# Reading an antibody interface with cytochrome c oxidase assembly factor 6 homolog

The target is avian cytochrome c oxidase assembly factor 6 homolog.

Target sequence: MAAPTMEERKACWGARDEFWQCLDSHGDDAAKCEKLRRAFESRCPQQWVKHFDKRRDFLKYKKKLETEGYHPPEAAGKS

Starting antibody Fv, with VH and VL each numbered sequentially: VH: QVQLVQSGAEVKKPGASVKVSCKAFGYTFTDNLIHWVRQAPGQGLEWVGWIVPKTGVTNYAQKFQGRVTMTRDTSISTAYMELSRLRSDDTAVYYCARLDGETLAFDIWGQGTMVTVSS VL: DIQMTQSPSSVSASVGDRVTIACRASESVDILLNWYQQRPGKAPQLLIYAASMLQSGVPSRFSGSGSGTDFTLTINSLQPEDFATYYCQQYNHFPTTFGGGTKLEIK

Predicted structure:
Amino acid sequence: MAAPTMEERKACWGARDEFWQCLDSHGDDAAKCEKLRRAFESRCPQQWVKHFDKRRDFLKYKKKLETEGYHPPEAAGKS
Amino acid sequence: QVQLVQSGAEVKKPGASVKVSCKAFGYTFTDNLIHWVRQAPGQGLEWVGWIVPKTGVTNYAQKFQGRVTMTRDTSISTAYMELSRLRSDDTAVYYCARLDGETLAFDIWGQGTMVTVSS
Amino acid sequence: DIQMTQSPSSVSASVGDRVTIACRASESVDILLNWYQQRPGKAPQLLIYAASMLQSGVPSRFSGSGSGTDFTLTINSLQPEDFATYYCQQYNHFPTTFGGGTKLEIK
Repeated sequence: MAAPTMEERKACWGARDEFWQCLDSHGDDAAKCEKLRRAFESRCPQQWVKHFDKRRDFLKYKKKLETEGYHPPEAAGKS
Repeated sequence: QVQLVQSGAEVKKPGASVKVSCKAFGYTFTDNLIHWVRQAPGQGLEWVGWIVPKTGVTNYAQKFQGRVTMTRDTSISTAYMELSRLRSDDTAVYYCARLDGETLAFDIWGQGTMVTVSS
Repeated sequence: DIQMTQSPSSVSASVGDRVTIACRASESVDILLNWYQQRPGKAPQLLIYAASMLQSGVPSRFSGSGSGTDFTLTINSLQPEDFATYYCQQYNHFPTTFGGGTKLEIK
């Protein structure tokens, strides 16, 4: 897959940001952000949707790891 | 400028321990995980583990469980990796690397620390 | 662990050539694949993230493509400073793993 153009980045990453902002505002309740999820999926290539979902999962995991007292399961490292 | 600066080369005998330091400059040390990756002479890259600088939480590759300890001192923006019970096949360059949260890649690497284990 | 296989293990090429380096994952890693350049005696440097995104400051003659299990790094118009070893890295599955490297030698 080739790199997206500047116009493609603006549309896709903008839709991602709106969807993530909705999730942030609603405690990751995907049902409340379903319309924005569909917009995100329609404006981004499927592979980029997977990448951004992985990045969001990482950012959430990192926030948990930065919470005092949290200890991950020994074998459960996260990407 | 953003950089990671590591301690100097070490020569050790089998059975000894080594502690490598990795000092961060030019960014907020507690914002990013620090990973450790090693490279034996003439060979590829091998992941050792990571540390969360803010809390000190660590995760190690199974191969190194029980022999590696990663720590940090946030007051001097420095991460450490200690490897114990050294064997000759631990001879390698040890790198620290910053995991960037936007790229999910190692965007900044230390210069590497050569650890030589020989009898 | 996910095995990352790079090919060729080494390649010789002339300045100005196009060089293609392959990386294959033993299981799908989607686009969660990075490329690094390591010049002799130096630390690796990030070239490409997310299979195809050029890291800031990397010359446009570098490009990446692929998804799933098969990935390609391409260098258009090879320059003398491109003499290095190139590594792919997957980060879809724990633990992150690297390919064995491809050494690029300039004729």

Every structure and outcome here is a computer prediction, not a laboratory measurement.

## The VL loops and VH CDR-H2

Q: VL Ile31 rests against target Gln47, Trp48 and His51. What does p.Ile31Asp do?

A: Predicted affinity falls far below that of the starting design, which remains the current lead. No reliable pose emerges, but a short, charged side chain probably suits this partly aromatic patch poorly.

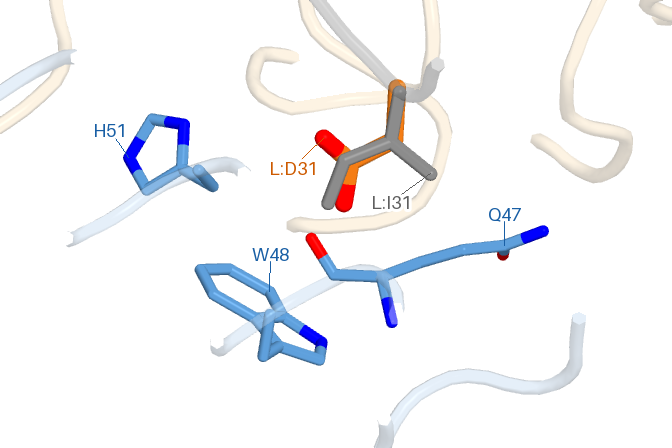
VL p.Ile31Asp, with the old side chain gray, the new one orange, and target Gln47, Trp48 and His51 blue. These views use one predicted model apiece and draw its polar contacts as dashes; the text counts only contacts that most of the models share.

Q: VH Trp50 contacts target Leu65, while VH Thr103 grazes target His51. How does a mutant with p.Trp50Arg and p.Thr103Tyr fare?

A: The modelled interface deteriorates sharply, and the binder cannot be placed with confidence. Losing aromatic cover over the target's leucine is a plausible cause, though either change could be responsible.

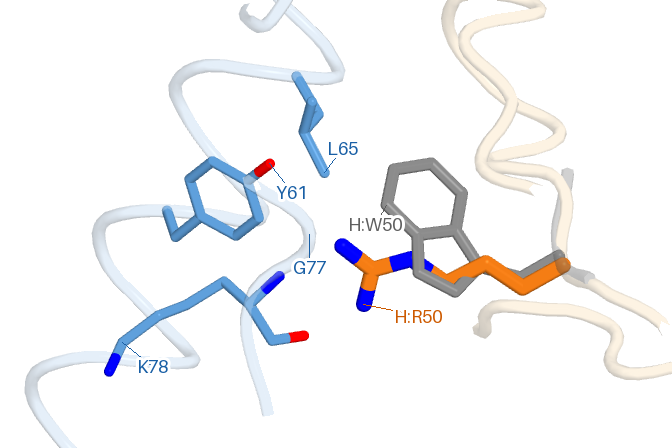
VH p.Trp50Arg, overlaid on the earlier pose, with target Tyr61, Leu65, Gly77 and Lys78.

Q: VH Val52 touches target Leu65. VH Thr55 hydrogen-bonds to that leucine's backbone and lies against target Glu66. What follows from p.Val52Glu with p.Thr55Leu?

A: Predicted affinity is lower, and the pose is uncertain. The pair puts a charge beside a hydrophobic residue and removes a hydroxyl, and either might contribute.

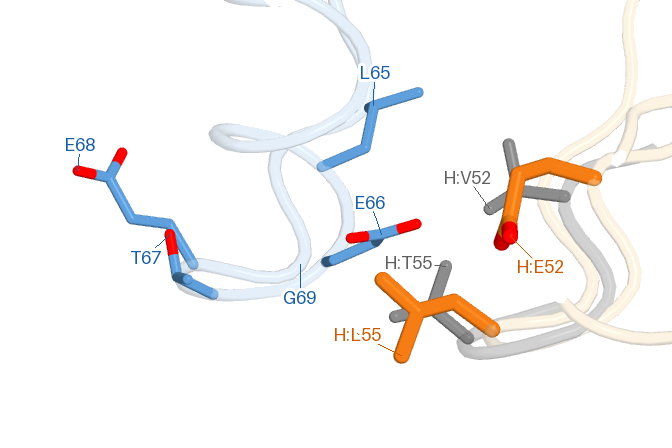
VH p.Val52Glu and p.Thr55Leu beside target Leu65 through Gly69.

Q: VL Asn92 only brushes target Lys54. What is the effect of p.Asn92Ser?

A: Predicted affinity is about the same, so the current lead stays. Serine also brushes the lysine, which gains a contact with VL Tyr91. Exchanging small polar residues at a marginal contact seems to matter little.

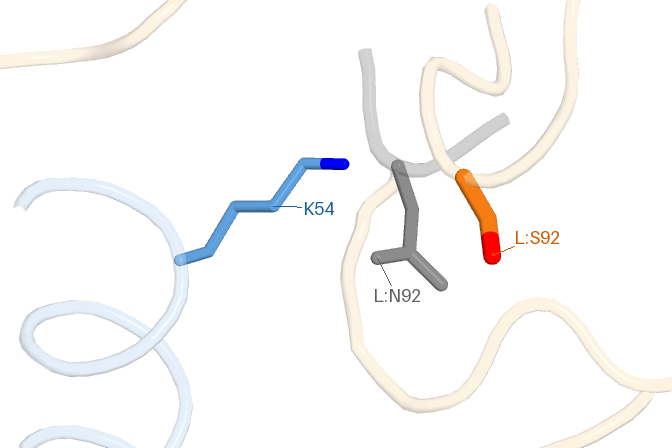
VL p.Asn92Ser beside target Lys54.

Q: What happens when VH p.Val52Glu is made alone, replacing the valine against target Leu65?

A: The predicted loss is large. There is no dependable pose, but a carboxylate is probably a poor partner for leucine. This change suffices to do harm, so the earlier, milder loss cannot be pinned on VH p.Thr55Leu.

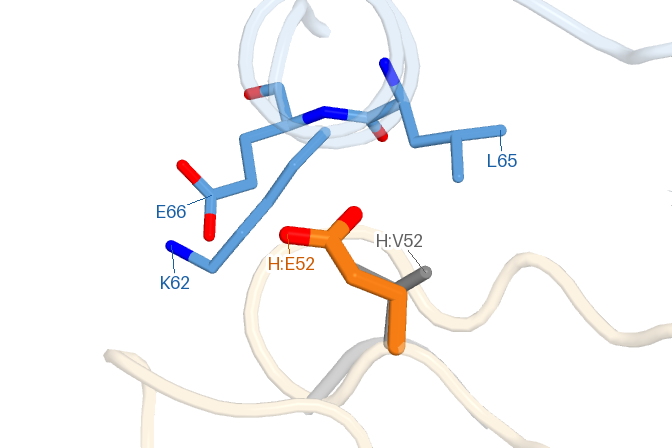
VH p.Val52Glu, overlaid on the earlier pose, with target Lys62, Leu65 and Glu66.

Q: VH Thr55 meets target Glu66 and the backbone of Leu65. How does p.Thr55Tyr compare?

A: It is expected to hurt badly, and the pose is unresolved. A site so close to the target's backbone may lack room for a ring.

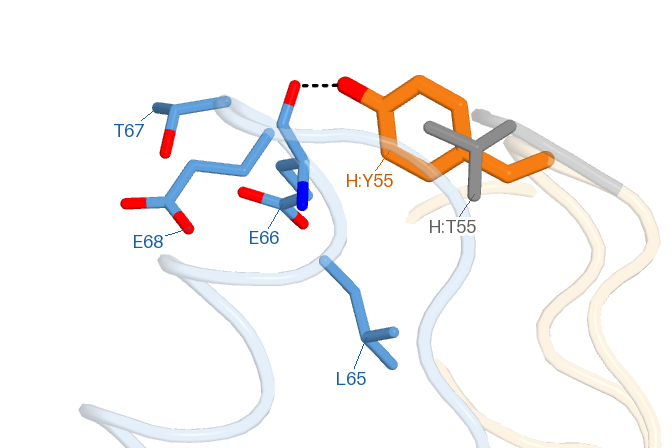
VH p.Thr55Tyr beside target Leu65 through Glu68.

## Around target Lys62 and the target's N-terminus

Q: VH Leu33 leans on target Lys62, and VH Thr103 scarcely reaches target His51. What do p.Leu33Gln and p.Thr103Asn do together?

A: Predicted affinity decreases steeply, leaving no trustworthy contacts to inspect. Glutamine may be a poor substitute for leucine's nonpolar packing, but neither change is tested alone.

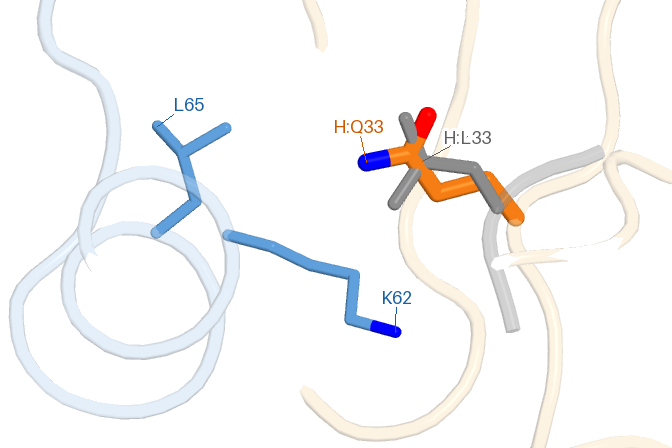
VH p.Leu33Gln with target Lys62 and Leu65.

Q: VH Val52 contacts target Leu65, and VL Ser52 contacts target Ala2. What comes of combining VH p.Val52Tyr with VL p.Ser52Trp?

A: The modelled interface improves, and this mutant becomes the current lead. VH Tyr52 spans target Lys62, Leu65 and Glu66, hydrogen-bonding to the last, while VL Trp52 covers target Pro4, Gln47 and Trp48. Nearby, VH Leu33 reaches target Phe58, VH Trp50 reaches target Tyr61, and VH Lys54 forms a salt bridge with target Glu66. The rings plausibly fill unused space, though their separate contributions are unknown.

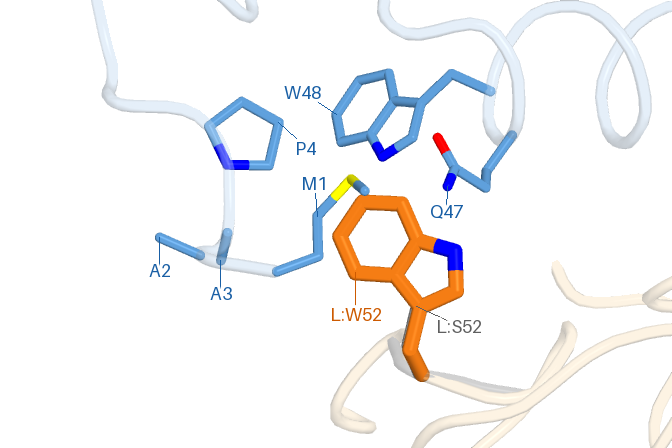
VL p.Ser52Trp, with the old binder overlaid on the new pose, beside target Met1 through Pro4, Gln47 and Trp48.

Q: VH Thr55 still meets target Leu65 and Glu66, and VL Asn92 still skims target Lys54. How do VH p.Thr55Met and VL p.Asn92Tyr fare?

A: Together they bring a large predicted loss, with no convincing pose. Crowding at VH position 55 would fit the earlier tyrosine result, but the VL change may also matter.

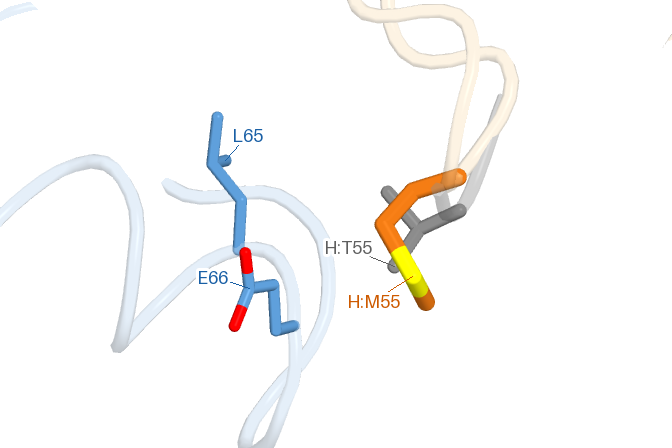
VH p.Thr55Met with target Leu65 and Glu66.

## VH CDR-H3 and the neighbouring VL contacts

Q: VH Gly101 hydrogen-bonds through its backbone to target Arg55. What does p.Gly101Asp do?

A: Predicted affinity increases, and the change joins the current lead. Aspartate keeps the backbone bond, touches target Leu59 and forms a salt bridge with target Lys62. These additions apparently outweigh the loss of the hydrogen bond from VH Thr55 to target Leu65.

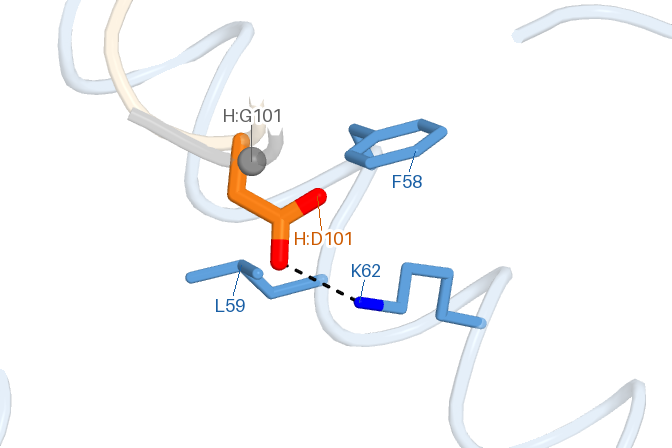
VH p.Gly101Asp with target Phe58, Leu59 and Lys62.

Q: VH Leu99 sits against target Phe58, and VL Phe94 lies along target Ala75 through Lys78. What results from VH p.Leu99Glu plus VL p.Phe94Met?

A: Predicted affinity is far lower, and the binder's placement is unreliable. A charge beside the target's phenyl ring is a likely problem, although this pair cannot establish that.

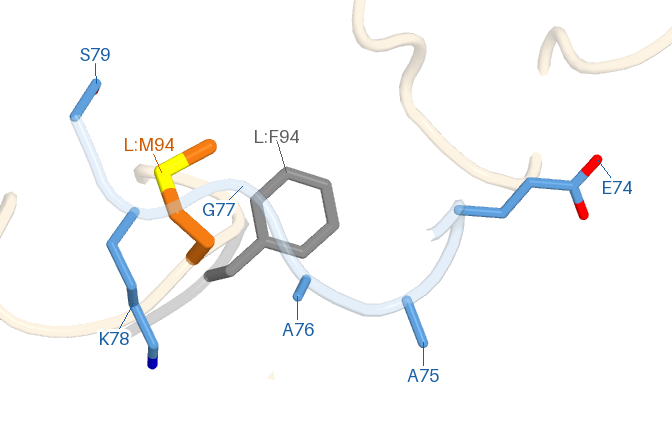
VL p.Phe94Met, overlaid on the earlier pose, with target Glu74 through Ser79.

Q: The backbone of VH Asp31 hydrogen-bonds to target Lys62, and VL Trp52 now touches target Met1, Gln47 and Trp48. What about VH p.Asp31Glu with VL p.Trp52Leu?

A: Predicted affinity holds level, and neither change is kept. Glutamate preserves the backbone bond, leucine contacts only target Gln47, and VH Gln65 leaves target Glu74. This hints that the broad reach of VL Trp52 is dispensable.

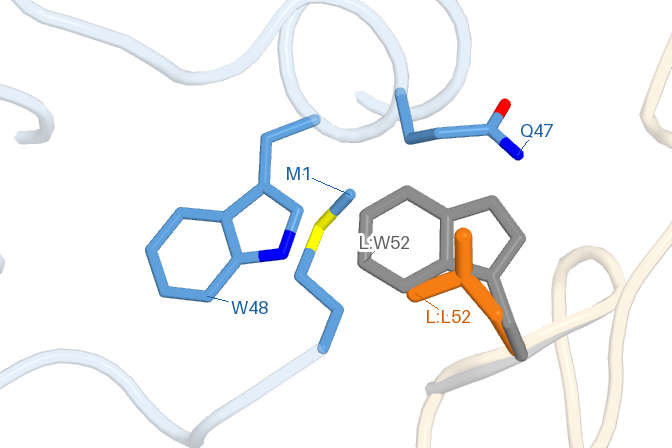
VL p.Trp52Leu with target Met1, Gln47 and Trp48.

Q: VH Leu104 nestles among target His51, Lys54, Arg55 and Phe58, while VL Met53 meets target Trp48 and His51. How do VH p.Leu104Lys and VL p.Met53Ser compare?

A: The modelled interface deteriorates greatly. The new lysine retains only target Phe58, and serine hardly reaches target Trp48. Added contacts, from VH Glu102 to target Arg55 and VL Asn92 to target Lys54, do not compensate. Lost packing and a positive charge in a basic patch may both contribute.

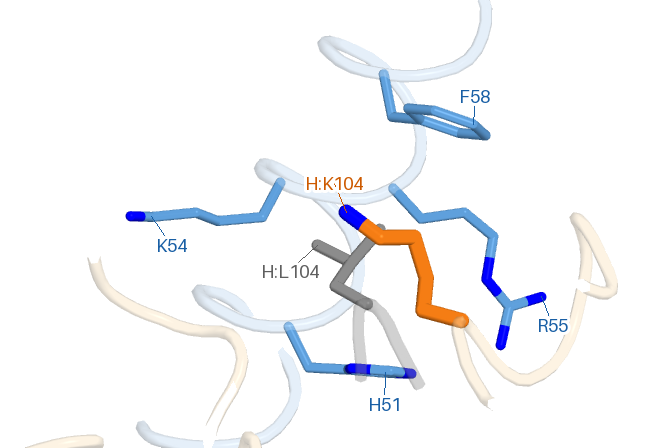
VH p.Leu104Lys with target His51, Lys54, Arg55 and Phe58.

Q: VH Leu99 contacts target Phe58. What does p.Leu99Ser do on its own?

A: It is expected to hurt. Serine makes only glancing contact with the ring, while VH Gln65 loses target Glu74 and VL Phe94 loses target Lys78. A need for nonpolar bulk would fit both this mutant and the one with glutamate here.

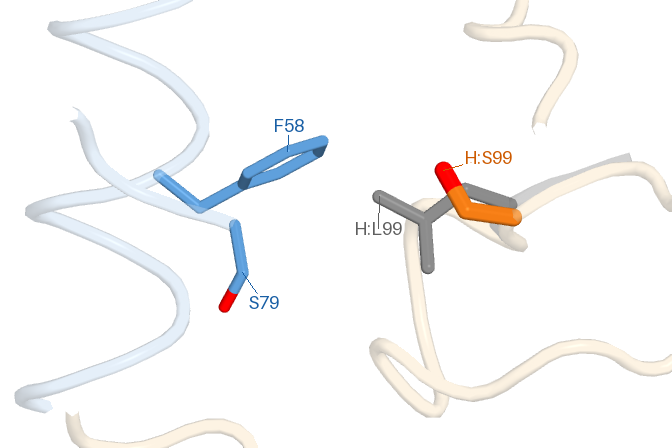
VH p.Leu99Ser with target Phe58 and Ser79.

Q: In the current lead, VL Ile31 touches target Gln47, Lys50 and His51. What is the effect of p.Ile31His?

A: There is no clear predicted gain or loss, so isoleucine stays. Histidine contacts target Lys50 and hydrogen-bonds to target His51, while the VH Gln65 and VL Phe94 contacts with target Glu74 and Lys78 again disappear. Unlike aspartate, histidine may offer enough surface to stand in for isoleucine.

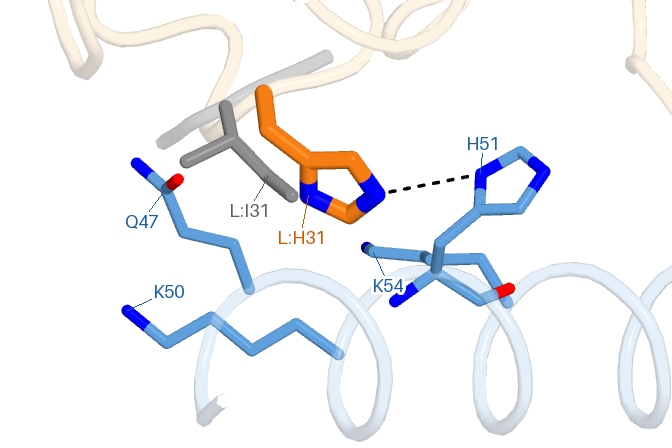
VL p.Ile31His with target Gln47, Lys50, His51 and Lys54.

Q: VH Asp101 engages target Arg55, Leu59 and Lys62. What happens with p.Asp101Phe?

A: Predicted affinity decreases drastically, and no credible pose remains. Phenylalanine cannot form the salt bridge, but neither can the tolerated glycine, so the ring's bulk probably adds to the damage.

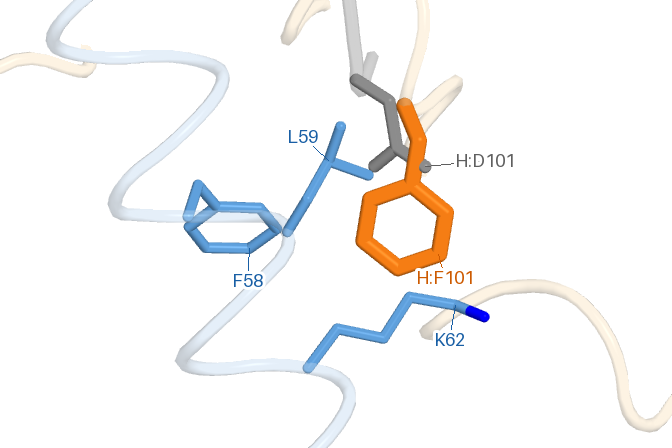
VH p.Asp101Phe with target Phe58, Leu59 and Lys62.

## VL contacts with the target's helix and tail

Q: VL Leu32 rests on target Lys54. How does p.Leu32Phe fare?

A: Predicted affinity is higher, making this mutant the current lead. Phenylalanine touches both target Lys50 and Lys54, and VL Asn92 gains a hydrogen bond to the latter, although VL Ile31 loses target His51. The broad ring plausibly suits the hydrocarbon stems of the two lysines.

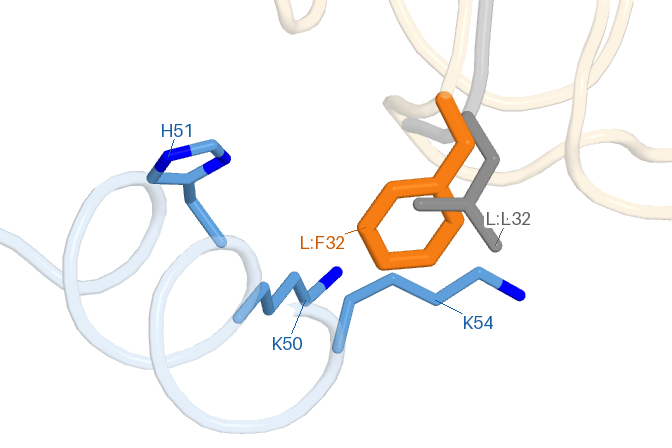
VL p.Leu32Phe with target Lys50, His51 and Lys54.

Q: VL Phe94 now lies against target Glu74, Gly77 and Lys78. What follows from p.Phe94Lys?

A: Predicted affinity is essentially unchanged, and phenylalanine is retained. Lysine merely grazes target Tyr61. VH His35, VH Trp50 and VL Thr96 lose contacts with target Lys78 or Ser79, while VH Trp47, Asn59 and Gln62 pick up target Ala75, Pro73 and Gly77, respectively. The target's tail seems able to settle in several ways.

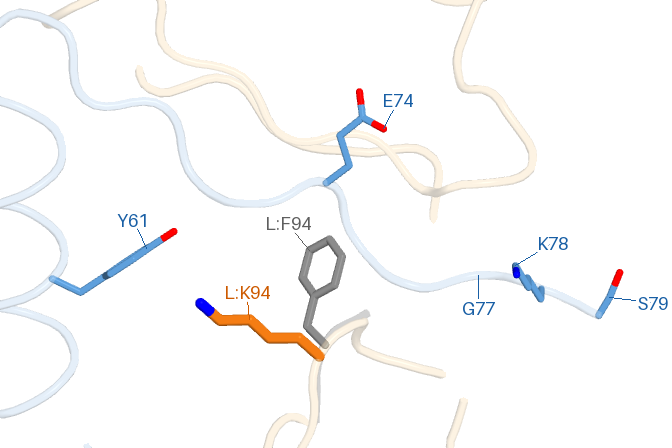
VL p.Phe94Lys with target Tyr61, Glu74, Gly77, Lys78 and Ser79.

## The whole interface

The best design carries VH p.Val52Tyr and p.Gly101Asp with VL p.Leu32Phe and p.Ser52Trp. Its interface is confidently modelled, and its predicted affinity is far higher than the starting design's.

Best sequence: VH: QVQLVQSGAEVKKPGASVKVSCKAFGYTFTDNLIHWVRQAPGQGLEWVGWIYPKTGVTNYAQKFQGRVTMTRDTSISTAYMELSRLRSDDTAVYYCARLDDETLAFDIWGQGTMVTVSS VL: DIQMTQSPSSVSASVGDRVTIACRASESVDIFLNWYQQRPGKAPQLLIYAAWMLQSGVPSRFSGSGSGTDFTLTINSLQPEDFATYYCQQYNHFPTTFGGGTKLEIK

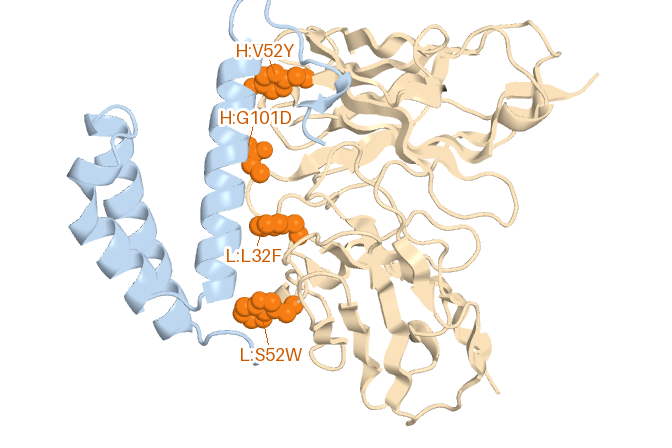
The final complex, with the target pale blue, the binder pale orange and side chains that differ from the start as orange spheres.

The predictions favor nonpolar and aromatic cover along the target's helical stretch from Gln47 to Glu66. That means leucine at VH 99 against target Phe58 and phenylalanine at VL 32 across target Lys50 and Lys54. Paired changes also support, less directly, VH Tyr52 and Trp50 around target Leu65, VH Leu33 and Leu104 around target Phe58, and VL Met53 against target Trp48. Charge is favored where it has a partner, as with VH Asp101 and target Lys62.

There is latitude for histidine at VL 31, leucine at VL 52, serine at VL 92 and lysine at VL 94. The predictions argue against acids at VL 31 and VH 52, bulky rings at VH 55 and 101, polar residues at VH 99 and, more tentatively, a positive charge at VH 104.